The target was the protein annotated as Plasmid stabilization system.

Target sequence: MTVLYTAWAKNQLREIYNYYKEIGSSKKGRKIRISIHKKVLKLKAFPFLGREEELLSVLGQGHRYIVEGQYKIIYRIIEDNVYITDIFDARRNPDLMMP

Starting binder sequence: SRARRERNQRLRKERLAAVDELAEQLEDAYNNASDKVKKAVRNVFILVLDIIGFALEAIEDIDDGSEDFEEDADEYVDLVKLAVKLFEESVAAN

All structures and effects on binding described here were predicted by computation, and none was measured.

The binder substitution L79Q probably impaired binding severely. In the starting design, which served as the first reference, L79 of helix 3 rested against target I34 and H37. The variant could not be placed reliably, but a polar amide was presumably a poor replacement for leucine beside the hydrocarbon of I34.

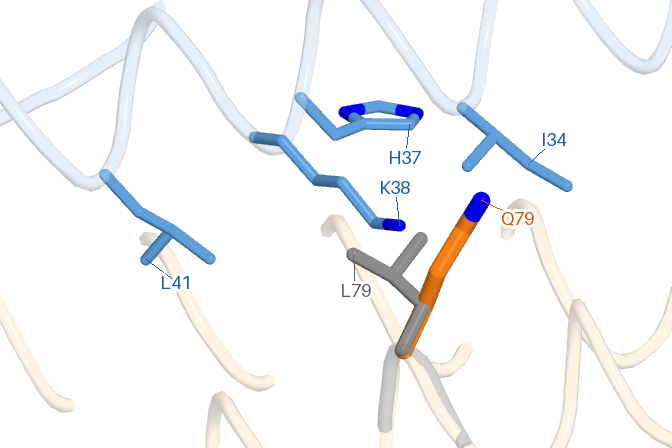
L79Q overlaid on the reference pose, with the old side chain gray, the new one orange and target I34, H37, K38 and L41 blue. In every panel, a dashed line is a polar contact in that particular model; the text follows the consensus of the predictions, so the two can differ.

The model suggested that D61N left affinity far lower than before. On binder helix 2, D61 had formed a hydrogen bond to target Y17 and a salt bridge to K21. No dependable pose emerged for the variant. Since asparagine is nearly the size of aspartate and can still form hydrogen bonds, the missing charge was the likeliest cause.

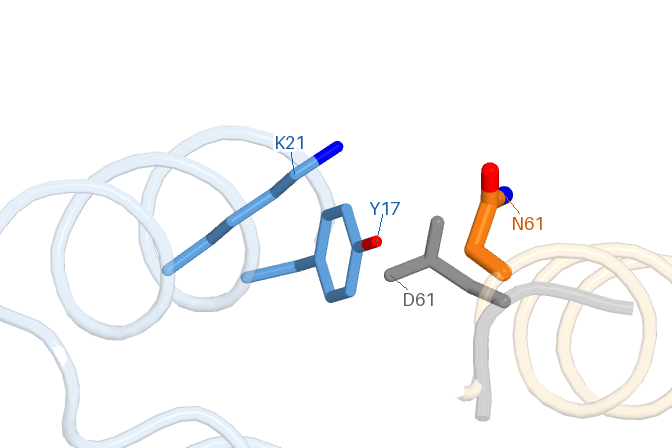
D61N beside target Y17 and K21.

If given E75L, the binder was expected to hold the target much less strongly. The substitution removed a helix 3 carboxylate that had paired with target K31, and the binding geometry became uncertain. Either the lost charge or the arrival of a hydrophobic group beside lysine could have contributed.

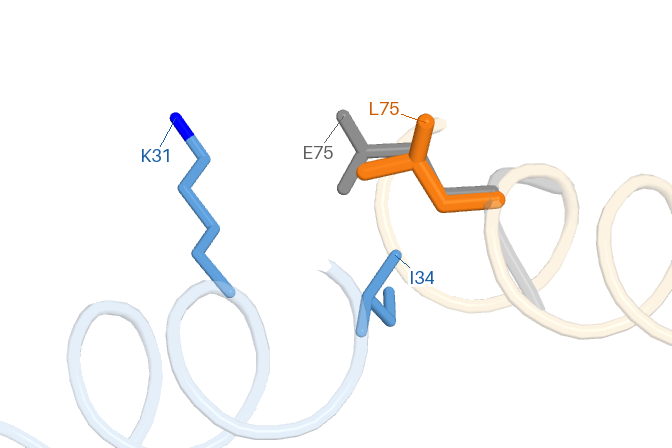
E75L with target K31 and I34.

The L86D design was compared with the reference, and its predicted binding was judged better. L86 of helix 3 had lain against target L41, whereas aspartate formed a salt bridge to K44. The ion pair apparently outweighed the lost packing, even though binder A83 also parted from L41. This design became the reference.

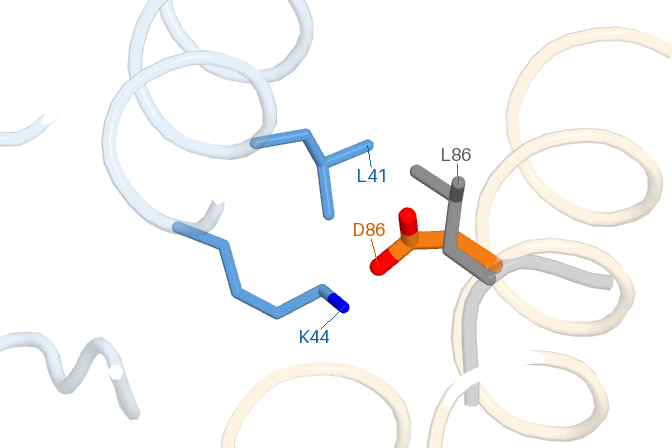
L86D near target L41 and K44.

When S90K was introduced into the new reference, computed binding declined sharply. Serine, near the end of helix 3, had been hydrogen-bonded to target K44, while lysine only grazed target M1. Besides forfeiting that bond, it brought a positive charge near K44, which may have repelled it.

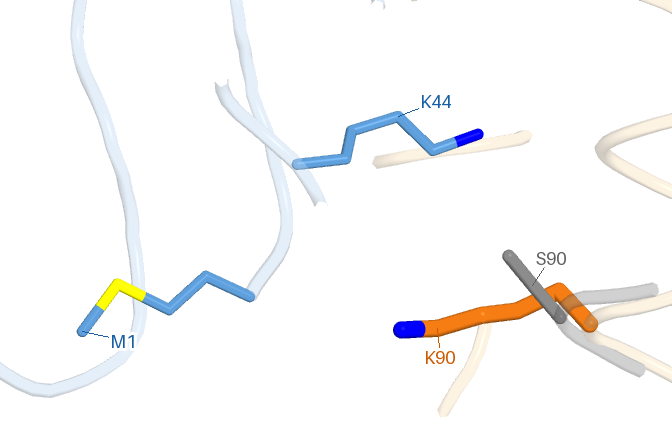
S90K with target M1 and K44.

N43D probably weakened binding. On helix 2, N43 had made hydrogen bonds to the target strand residues T2 and N81. Aspartate kept the packing against target T2 and L4 but lost both bonds, suggesting a need for the amide, which can donate hydrogen bonds as well as accept them.

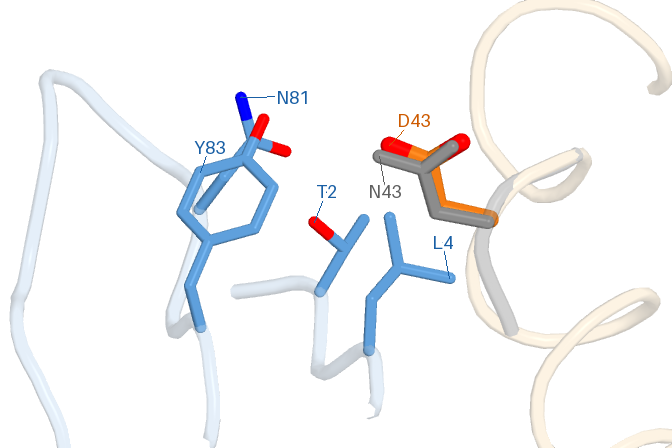
N43D among target T2, L4, N81 and Y83.

According to the model, D50E left affinity far below that of the reference. D50 of helix 2 had sat against target K10 in a salt bridge, and the variant found no well-defined pose. With charge conserved, the extra methylene was the apparent liability, perhaps carrying the carboxylate past its best position.

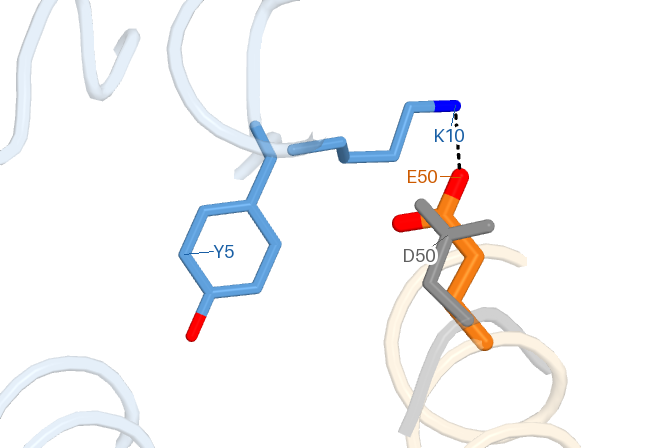
D50E beside target Y5 and K10.

With F54Y, the binder was predicted to bind much more weakly. The helix 2 phenylalanine had nestled among target K10, L13, R14 and H37. Tyrosine adds only a hydroxyl, which may have lacked room or a partner there, although the modelled complex was too uncertain to show either.

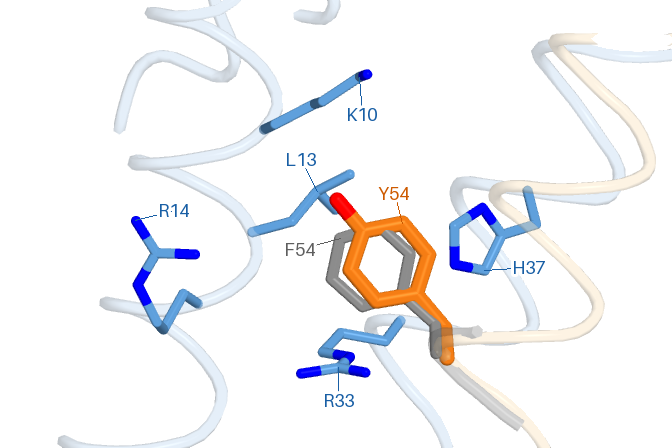
F54Y amid target K10, L13, R14, R33 and H37.

Set against the reference, the D50W design was judged far worse in predicted binding. An indole could not replace the salt bridge to target K10, and no reliable arrangement was obtained. Together with D50E, this pointed to a preference for a side chain both short and acidic.

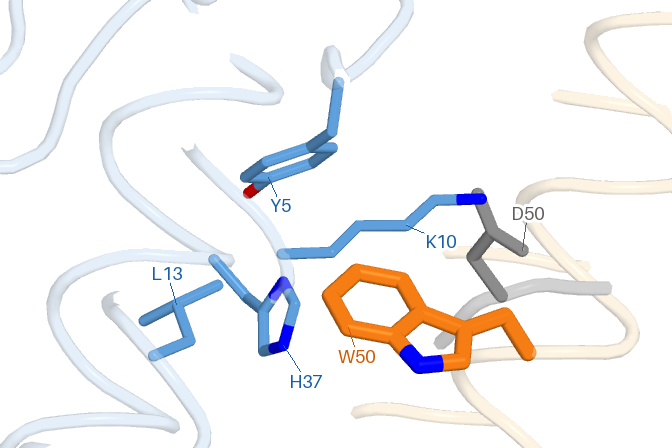
D50W with target Y5, K10, L13 and H37.

When I46W was introduced, modelled binding fell steeply. I46 of helix 2 had made a hydrophobic contact with L4 on a target strand. The variant's placement was unresolved, but tryptophan, though also hydrophobic, was plausibly too bulky to let the helix lie against that strand.

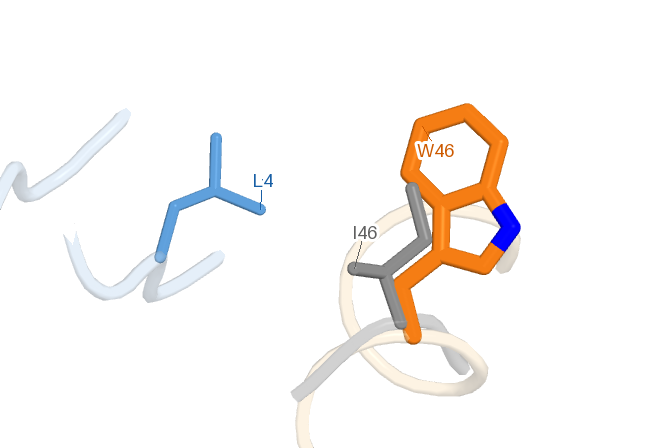
I46W next to target L4.

Y76W probably caused a large loss of binding. Y76 of helix 3 had touched target R30 and I34 and formed a hydrogen bond to the R30 backbone. Tryptophan lost that bond and lay against R33, I34 and H37, while binder D72 lost its packing and salt bridge with target K27. The larger ring seemed to disturb the neighboring fit.

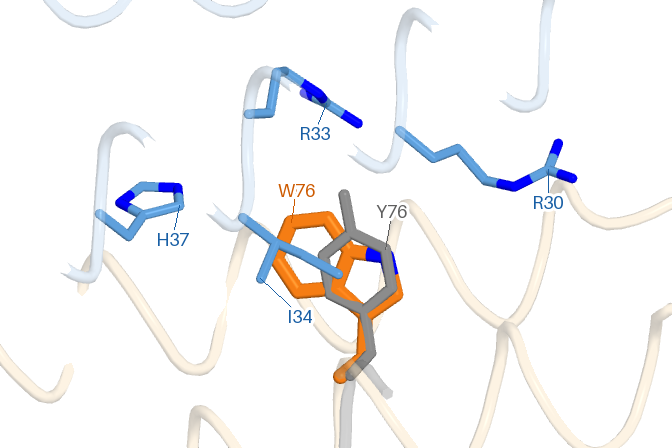
Y76W alongside target R30, R33, I34 and H37.

The model indicated that S90Q lowered affinity. Glutamine merely brushed target M1 and K44, without reproducing serine's hydrogen bond to the latter. As with lysine at this position, a longer polar side chain appeared ill suited to a partner so close at hand.

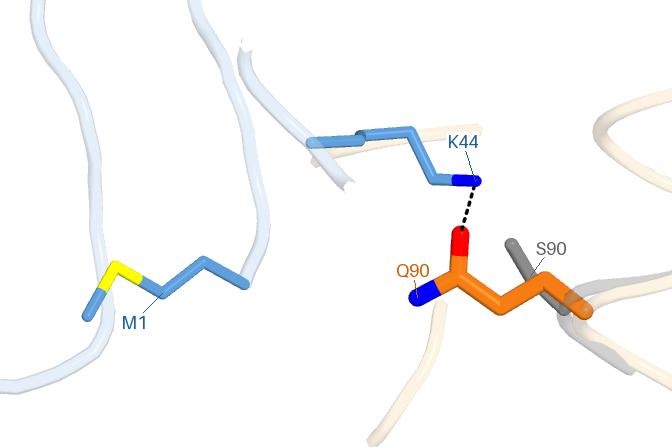
S90Q near target M1 and K44.

If altered by D68R, the binder was expected to bind far less strongly. D68, in the loop between helices 2 and 3, had formed an ion pair with target K27. The variant had no trustworthy pose, but charge reversal would be expected to turn that attraction into repulsion.

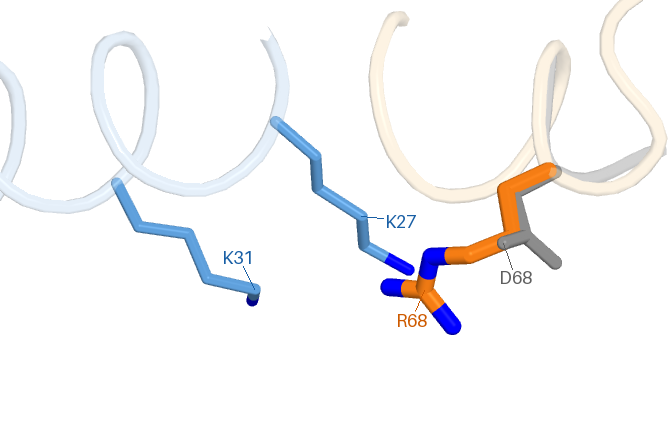
D68R overlaid on the reference pose, with target K27 and K31.

The Y76V design was assessed against the reference, and its predicted binding was better. Valine retained contact with target R30 but gave up the backbone hydrogen bond and the packing on I34. Along helix 2, binder F54 and E57 gained packing against target Y17, as did D61 against K21, while D50 and F54 ceased to pack against K10 and F54 left L13. Considered with Y76W, this suggested that less bulk at position 76 let the helices settle more favorably. The design, now Y76V/L86D, became the reference.

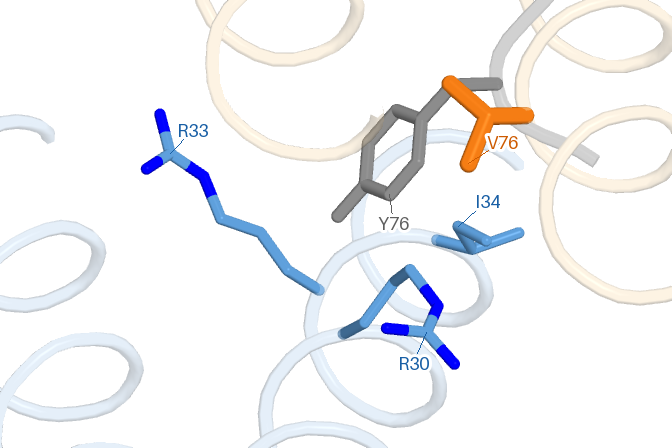
Y76V beside target R30, R33 and I34.

When V44D was added, computed binding improved. Valine on helix 2 had touched target T2 and K44. Aspartate preserved both contacts and added a hydrogen bond to the backbone of target V3 and a salt bridge to K44, apparently engaging polar groups that valine could only cover. V44D was carried into the reference.

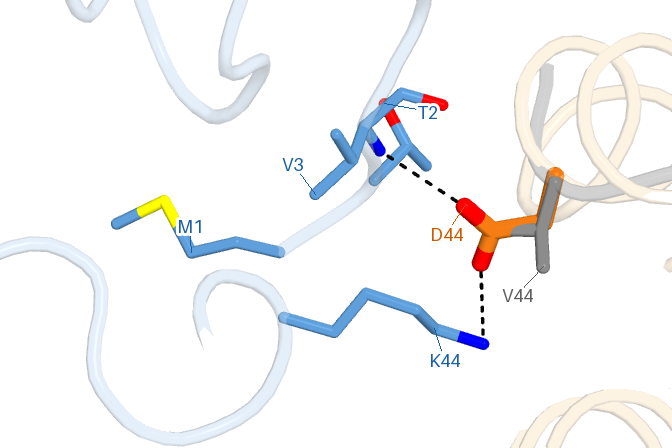
V44D among target M1, T2, V3 and K44.

E75Q probably made little difference to binding. Glutamate had paired with target K31 and rested on I34, and glutamine scarcely reached either. The charge was thus apparently dispensable here. The earlier E75L penalty may have reflected lost polarity instead, although that substitution was made in a different background. The reference kept E75.

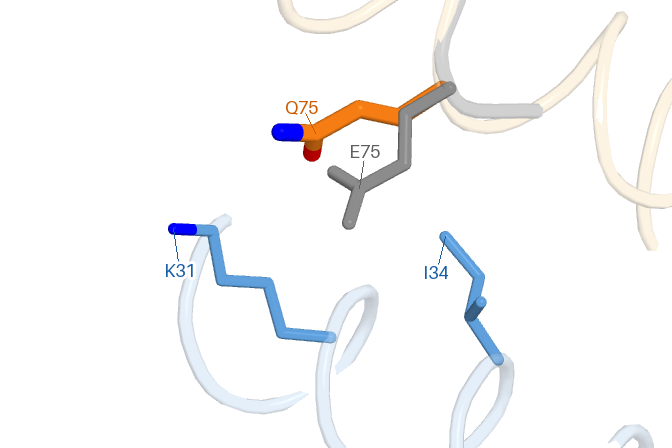
E75Q with target K31 and I34.

The model suggested that E57S left affinity about where it was. Shortening this helix 2 side chain removed a salt bridge to target R14 and most of the contact with Y17. The lost contacts did not account for the neutral result, though an ion pair can cost as much in desolvation as it returns. The reference was unchanged.

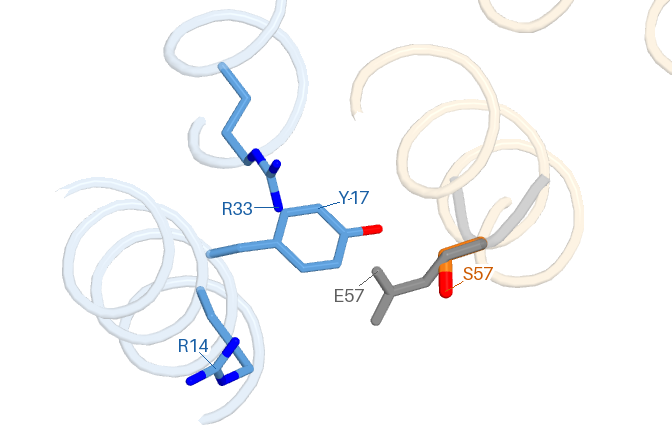
E57S near target R14, Y17 and R33.

With D72N, the binder was predicted to bind about as strongly as the reference. D72 of helix 3 had formed salt bridges to target K27 and R30, whereas asparagine only leaned on R30. Binder D68 may have supplied enough negative charge nearby. The substitution was not retained.

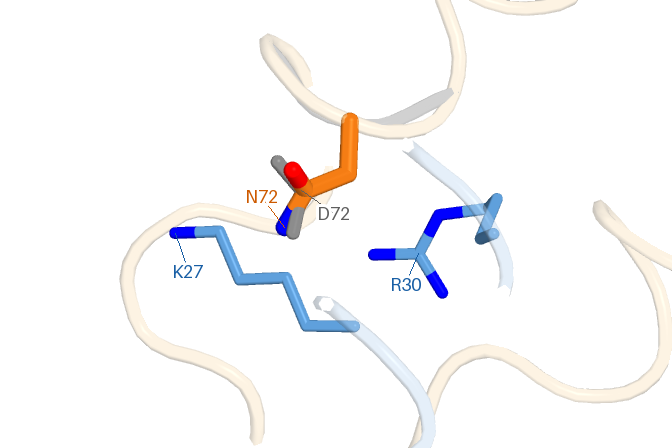
D72N beside target K27 and R30.

The best design of the series was V44D/Y76V/L86D, which had a confidently modelled interface and was predicted to bind far better than the starting design.

Final binder sequence: SRARRERNQRLRKERLAAVDELAEQLEDAYNNASDKVKKAVRNDFILVLDIIGFALEAIEDIDDGSEDFEEDADEVVDLVKLAVKDFEESVAAN

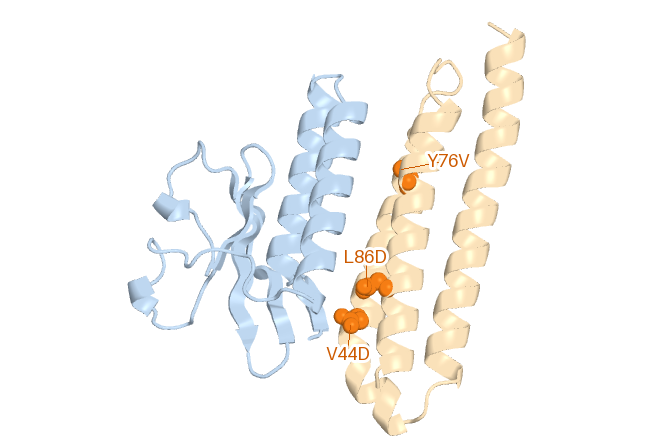
The final complex, with the target pale blue, the binder pale orange and the side chains of V44D/Y76V/L86D as orange spheres.

Overall, the predictions favored a binder with a closely fitted hydrophobic center and acidic side chains facing the target's lysines. Binder I46 lay on target L4, F54 on R33, I34 and H37, and L79 on I34 and H37, supported by the unvaried binder residues L47, I51 and L82. Aspartate was preferred at binder positions 50, 61 and 68, opposite target K10, K21 and K27, and at 44 and 86, both opposite K44. An amide suited position 43, a small hydroxyl position 90 and a compact valine position 76. The acids at 57, 72 and 75 could each give way to a neutral polar residue, although leucine at 75 was disfavored in the starting design. The predictions also weighed against added bulk at 46, 50, 54, 76 and 90, a polar group at 79, an acid at 43, neutralization at 61 and charge reversal at 68.